A tryptophan just beside a cysteine is the most distinctive residue of this site on the target, a glutaredoxin family protein. In the starting design, a helical minibinder of 63 residues, side chains from the first and third helices gathered around its ring.

Target sequence: MANIQHVEGQDKGKVLIYTLSTCSWCKKTKRLLKDLKVAYDYIDVDLEDMEEQDRLELIIMKFNPRASFPTIVINDTESINGYKPREIKERFK

Starting binder: MTLREISRLLGEFEAIFLRHGAEAAQRAEEAVIRSLSPSDRRRLEKLYRRHAADWPEQARELQ

Predicted structure:
């Protein structure tokens, strides 16, 4: 099972971000959500073992066919694929 | 090569993209690839292409 980290904030829905721990766009996305005070969970995919990394890739591809990082999944139904501050601000305003 | 090491390299290429553009980032990635095993090369190229596709839009969002 993946190691899910939680960041406290206002409940704006179920927000799960798939990230890489050393990715600058992922850091910017986390910072933006913190500034917007949005509660979210994240998984640093690069810190999971290989079997879990493979499983997570298939899950991410359901929302983001490139499986690029970050991928922000909202309520298990929609995603914002990449660091897109205008779209993120609009979605969580 | 671990996904963590690849993630670090992607950050370096991204920084080059932001300072010097797409062709410079691509040249830097190709230089790294020349020293890698075939399997590491395939993995880095795959992840580079996936992430670099987003960089133009993401850079525009920083403006």
């Amino acid at each position: 099972m993946a190691n899910i980290q939680h960041v406290e904030g206002q409940d704006k829905g179920k927000v799960l971000i798939y990230t890489l721990s050393t990715c600058s766009w992922c850091k910017k996305t986390k910072r933006l959500l913190k500034d917007l005070k949005v509660a979210y969970d994240y998984i640093d995919v690069d810190l999971e073992d290989m079997e879990e990394q493979d499983r997570l890739e298939l899950i991410i591809m359901k929302f983001n066919p490139r499986a690029s990082f970050p991928t922000i999944v909202i309520n298990d139904t929609e995603s914002i694929n990449g660091y897109k501050p205008r779209e993120i601000k609009e979605r969580f305003k | 090569m671990t996904l963590r090491e690849i993630s670090r390299l992607l950050g370096e290429f991204e920084a080059i993209f932001l300072r010097h553009g797409a062709e410079a980032a691509q040249r830097a990635e190709e230089a790294v690839i020349r020293s890698l095993s075939p399997s590491d090369r395939r993995r880095l190229e795959k992840l580079y292409r996936r992430h670099a596709a987003d960089w133009p839009e993401q850079a525009r969002e920083l403006q």

That tryptophan was the target's W25. Binder helix 1 ran from target D46 and L47 past T22 to reach it, while helix 3 crossed the target loops carrying R66 to F69 and Y83 to P85. Every structure and binding outcome described here was computed rather than measured. The reference means the best design at each point, beginning with the starting binder.

## Candidate 1: E57Y

Bearing the E57Y substitution, the binder was predicted to bind less strongly. Its E57, on helix 3, had only grazed target K84, yet with tyrosine there the complex could not be placed reliably. So marginal a contact does not explain the loss.

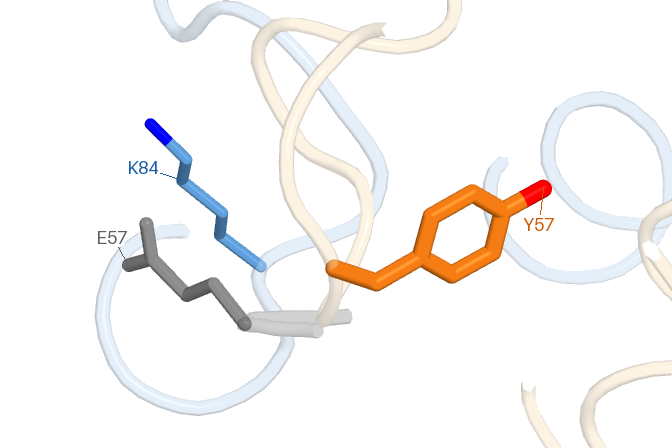
E57Y near target K84, with the variant laid onto the earlier pose, the old side chain in gray, the new one in orange and the target in blue. Each close-up shows one of several predicted models, with close polar atoms joined by dashes; the description keeps to bonds found in a majority of the models.

## Candidate 2: E61Q

E61Q gave a binder expected to bind about as strongly as the reference. The helix 3 glutamate had rested on target P85 and formed a salt bridge with R86. Glutamine gave up the bridge but lay against both K84 and P85, so the charge pair seemed replaceable. The reference kept E61.

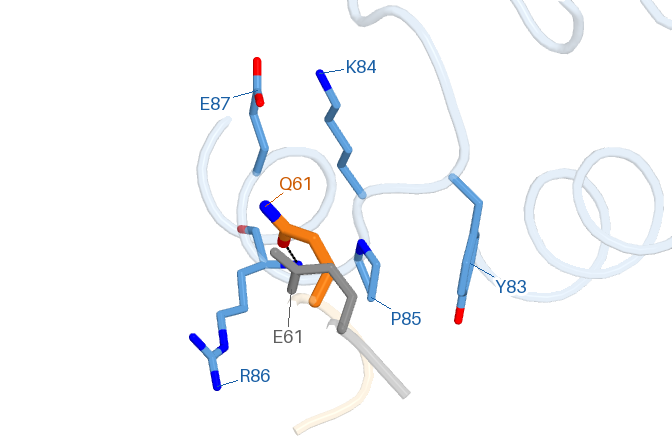
E61Q with target K84, P85 and R86.

## Candidate 3: W55V

In the W55V variant, predicted recognition of the target was poorer. The binder's W55 had leaned from helix 3 against target W25, and with valine no dependable pose emerged. A short, branched side chain probably could not replace the broad aromatic surface.

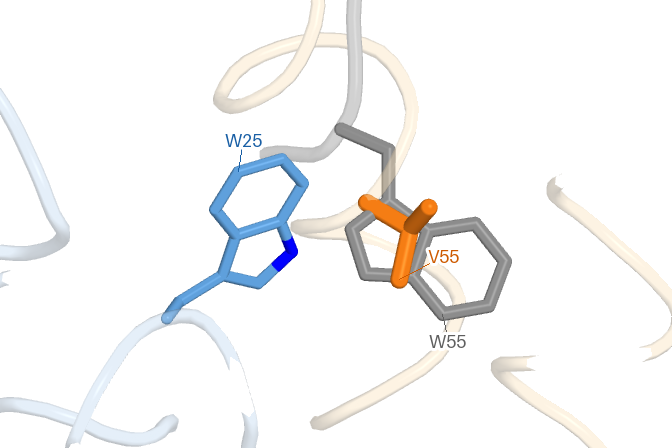
W55V beside target W25.

## Candidate 4: L3N

With L3N, modelled binding was essentially unchanged, and leucine stayed. At the start of helix 1, it had nestled against target L20, V45, D46 and Q53, whereas asparagine hydrogen-bonded to the backbone of E48. Binder S7 traded target L20 and T22 for D46, binder R8 lost its bond to T22, and binder E14 gained packing against C23 and S24. These exchanges may have cancelled out.

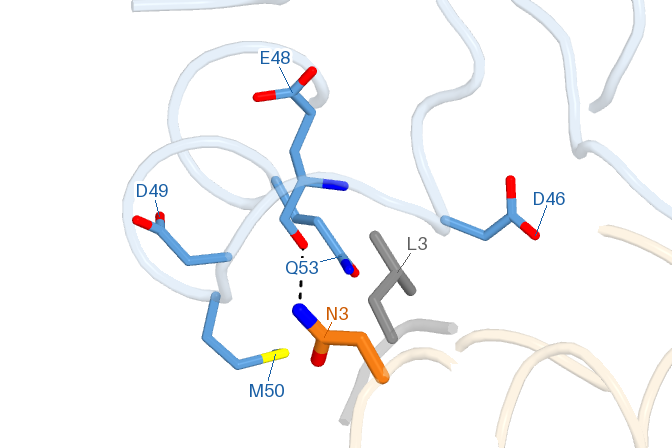
L3N near target D46, E48 and Q53, with the old binder laid onto the new pose.

## Candidate 5: E57V

The E57V binder was computed to bind about as well as the reference and was not retained. Valine made no lasting contact, and binder Q58 switched its hydrogen bond from the target's Y83 backbone to W25. The glutamate thus looked dispensable, suggesting that the earlier trouble came from tyrosine itself.

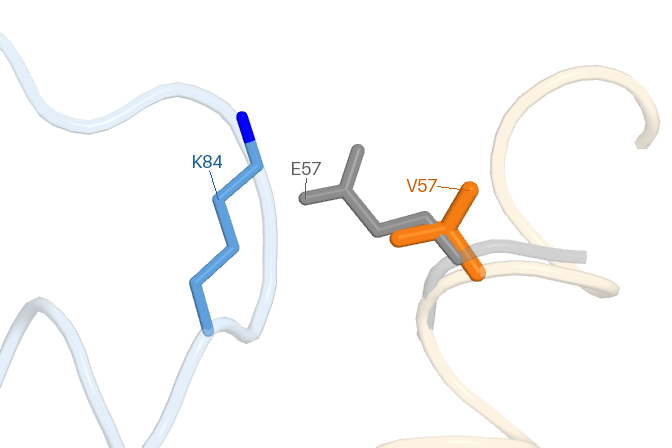
E57V near target K84.

## Candidate 6: H51N

In the H51N variant, predicted recognition was greatly improved, and it became the reference. The helix 3 histidine had lain against target S68 and F69 and hydrogen-bonded to the F69 backbone. Asparagine kept that bond and the S68 contact but shed the packing on F69, while binder L47 replaced L3 against target L20. The smaller amide may have made the same bond with less crowding.

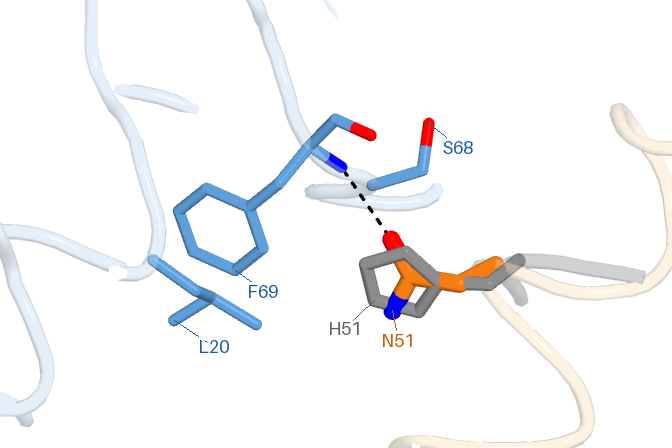
H51N with target L20, S68 and F69.

## Candidate 7: R50Y

Carrying R50Y, the binder was predicted to hold the target less strongly. From helix 3, arginine had formed a salt bridge with target E57 and a hydrogen bond to the backbone of R66. Tyrosine lost both, though it still lay along R66 and bonded to it through its own backbone. Target L20 also passed from binder L47 back to L3. The missing positive charge was a likely cause.

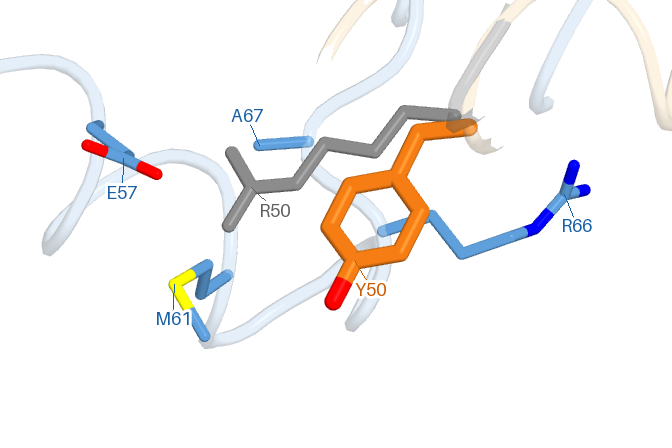
R50Y with target E57, M61, R66 and A67.

## Candidate 8: Q58L

Q58L produced a binder expected to bind far more weakly than the reference. This helix 3 glutamine had fitted against target W25, G82 and Y83, hydrogen-bonding to the Y83 backbone. With leucine, the binding arrangement became uncertain. Leucine has similar bulk but no polar tip, so the amide probably mattered.

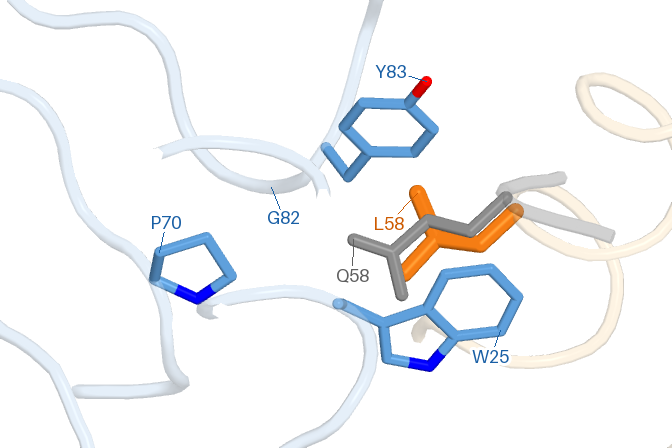
Q58L among target W25, P70, G82 and Y83.

## Candidate 9: S7A

For S7A, computed recognition was much better, and the substitution joined H51N in the reference. Serine and alanine at this helix 1 position both touched target L20 and D46 and bonded to T22 through the binder backbone, so the contacts do not explain the gain. Possibly alanine avoided burying an unpaired hydroxyl, and it also favors a helix.

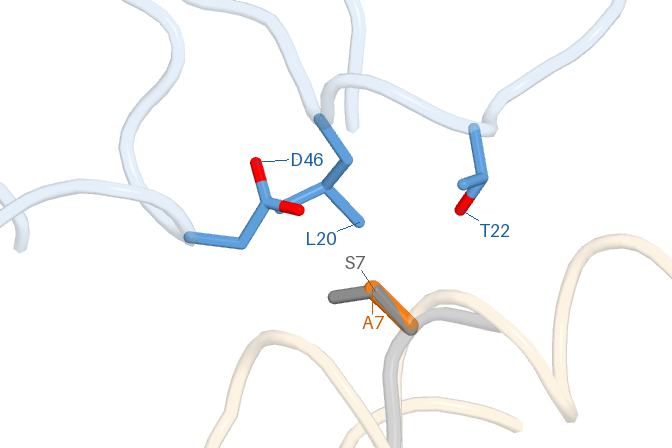
S7A with target L20, T22 and D46.

## Candidate 10: R8D

Bearing R8D, the binder was modelled as binding less strongly. The backbone of R8, in helix 1, had hydrogen-bonded to target T22, which the aspartate scarcely reached. Because the lost bond came from the main chain, the effect was presumably indirect, through charge reversal or a less stable helix.

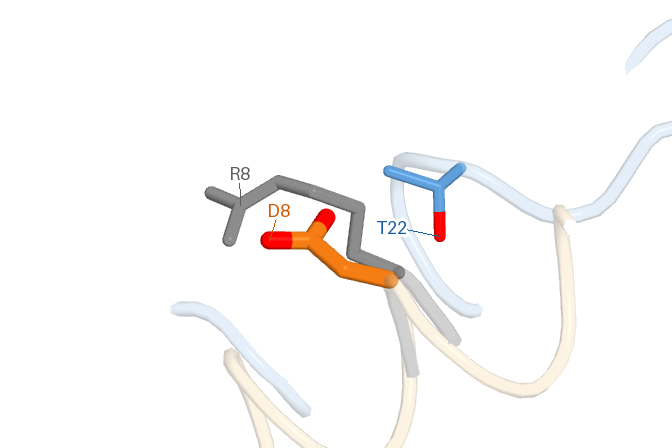
R8D beside target T22.

## Candidate 11: D54V

The D54V binder was predicted to bind far more weakly than the reference. Aspartate on helix 3 had paired with target R66, while valine merely brushed R66 and S68. Binder R50 also lost its backbone bond to R66, and binder L47 left target L20. New packing of binder A53 against R66 apparently could not make up for the salt bridge and its neighbors.

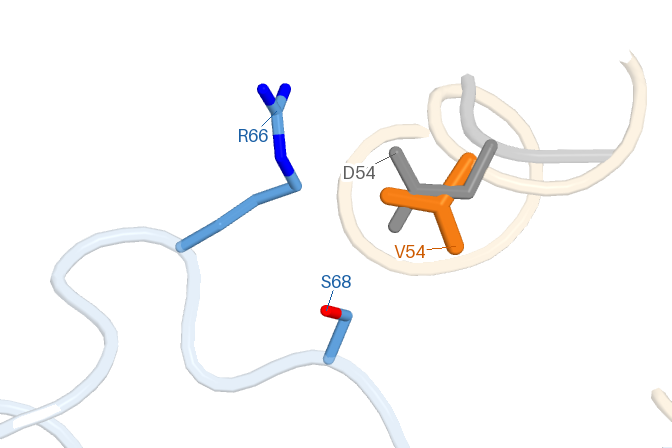
D54V with target R66 and S68.

## Candidate 12: A59I

In the A59I variant, modelled recognition was poorer. Alanine on helix 3 had hardly met target W25, and isoleucine pressed against it. An added contact does not itself explain a loss, although extra bulk may have strained the fit around an already well-surrounded ring.

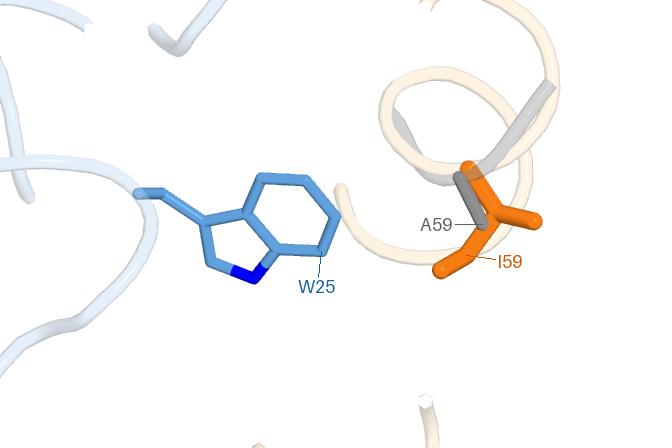
A59I beside target W25.

## Candidate 13: L3D

With L3D, predicted binding fell sharply. Leucine had covered target V45, D46 and Q53, but aspartate kept only Q53, adding a hydrogen bond to it. Elsewhere, binder E14 gained contact with target C23, and binder A53 with R66. Since neutral asparagine had been tolerated, albeit in an earlier background, the likelier problem was a negative charge near D46 and its acidic neighbors.

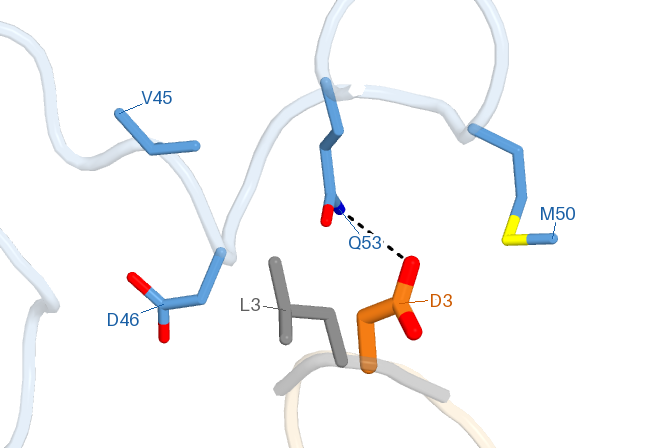
L3D with target V45, D46, M50 and Q53.

## Candidate 14: G11A

G11A yielded a binder expected to bind more strongly than the reference, and it was carried forward. Glycine in helix 1 had made only glancing contact with target T22, whereas alanine sat against it. The methyl group probably filled a small gap while steadying the helix.

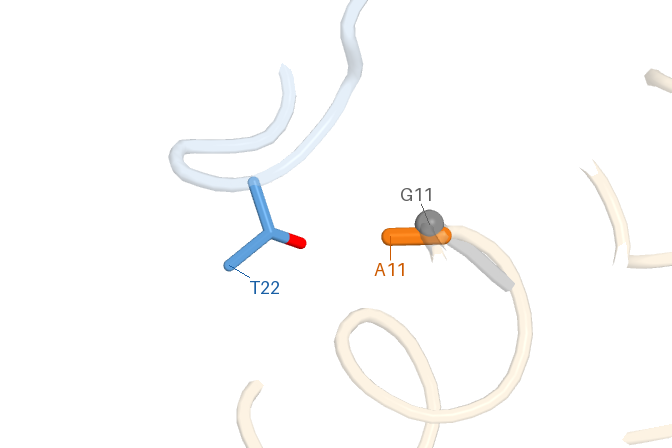
G11A beside target T22.

## Candidate 15: N51M

In the N51M variant, computed recognition was far poorer. Methionine spread over target L20, S68 and F69 but lost asparagine's hydrogen bond to the F69 backbone. Binder A53 picked up target R66, and binder Q58 left G82. Histidine and asparagine had both supplied the bond to F69, which suggests that hydrophobic contact was no substitute for it.

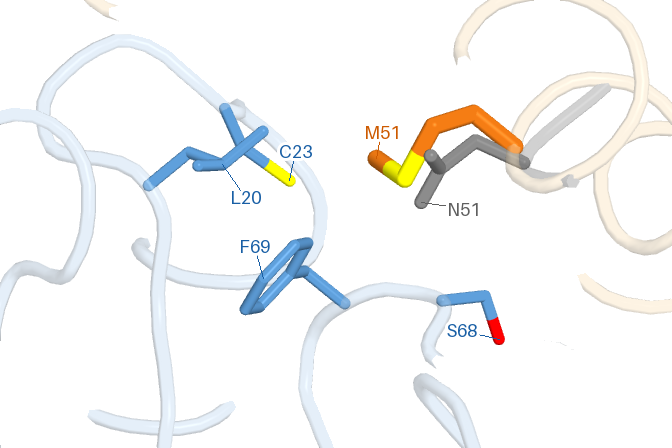
N51M among target L20, C23, S68 and F69.

## Candidate 16: E14Y

Carrying E14Y, the binder was predicted to bind much less strongly. The helix 1 glutamate had hydrogen-bonded to target W25 and to both the side chain and backbone of S24. Tyrosine retained only packing against W25. Binder L18, Q58 and E61 also lost contacts with target W25, G82 and R86, respectively, although L3 regained L20. The carboxylate probably helped hold this whole end of the interface in register.

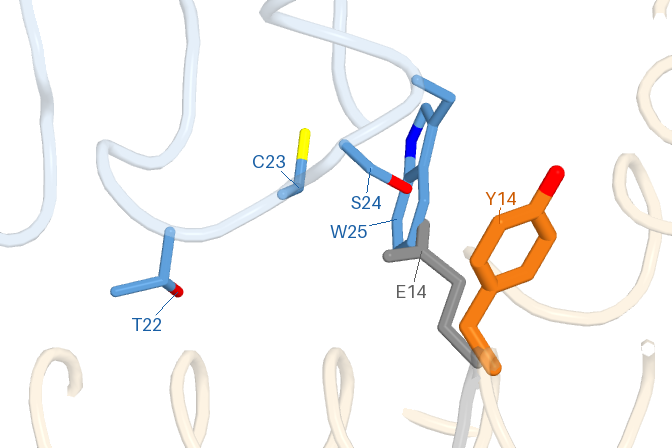
E14Y with target T22, C23, S24 and W25.

## Candidate 17: A7L

The A7L binder was computed to bind far more weakly than the reference. Alanine had tucked against target L20 and D46, with its backbone bonded to T22, and leucine left no trustworthy pose to inspect. Taken with the serine result, this suggested a tight space best suited to a methyl group.

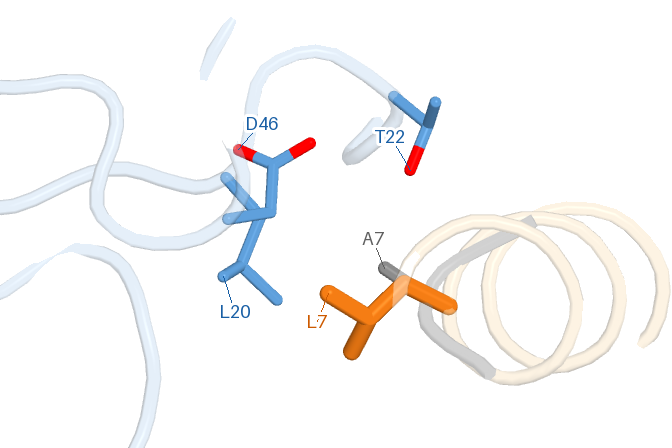
A7L with target L20, T22 and D46.

## Candidate 18: Q26E

For Q26E, predicted recognition roughly equalled that of the reference, which kept glutamine. Neither side chain at this helix 2 position engaged the target consistently, so the added charge presumably had little to act on.

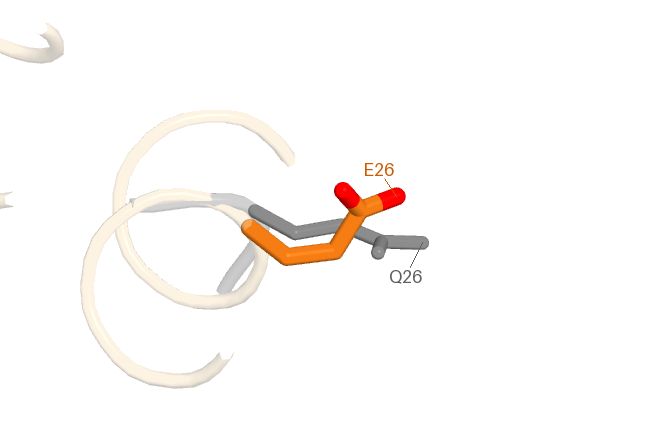
Q26E, with no target residue near enough to be drawn.

## Candidate 19: L47Y

With L47Y, modelled binding strength was about the same, and the substitution was not kept. The binder's helix 3 leucine had rested on target L20, while tyrosine only skimmed target E57. Binder L3 took over L20 and binder A53 met target R66, which may have compensated.

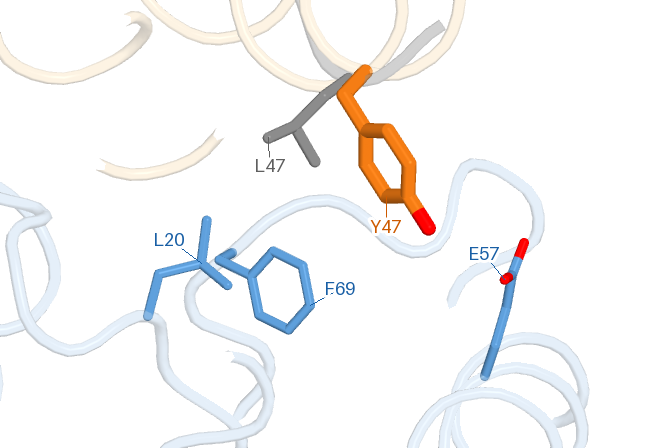
L47Y with target L20, E57 and F69.

## The final design

The best design combined S7A+G11A+H51N. It was predicted to bind far better than the starting binder, with a confidently modelled interface.

Final binder: MTLREIARLLAEFEAIFLRHGAEAAQRAEEAVIRSLSPSDRRRLEKLYRRNAADWPEQARELQ

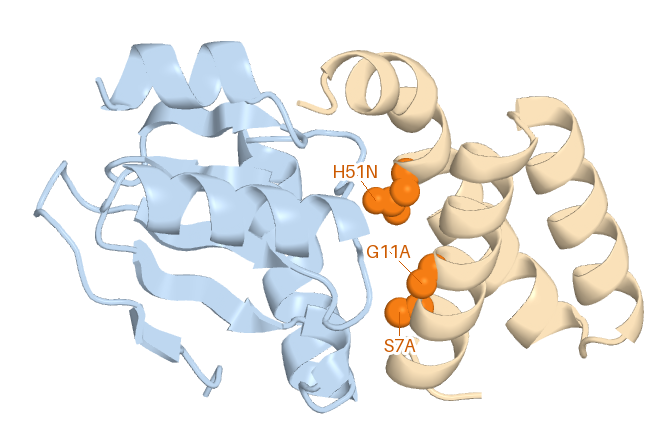
The final complex, with the target in pale blue, the binder in pale orange and the S7A+G11A+H51N side chains as orange spheres.

## What this target wants

The predictions favored small side chains where binder helix 1 passed target L20, T22 and D46. Alanine was preferred to serine or leucine at position 7, and to glycine at position 11.

They also favored well-placed polar groups: binder E14 against target S24 and W25, the compact amide of binder N51 at the F69 backbone, and binder Q58 between W25 and Y83. Complementary charges suited binder R50 and D54, facing target E57 and R66, respectively. Every hydrophobic or aromatic replacement tried at these positions weakened predicted binding. Around target W25, the large ring of binder W55 was preferred to valine, and binder L18 and L62 added packing, though neither was varied.

The models argued against aspartate at binder positions 3 and 8, isoleucine at 59 and tyrosine at 57, while the changes tried at 26, 47 and 61 made little difference. Overall, they favored a close fit that preserved the polar anchors, with no more bulk than the surface could accommodate.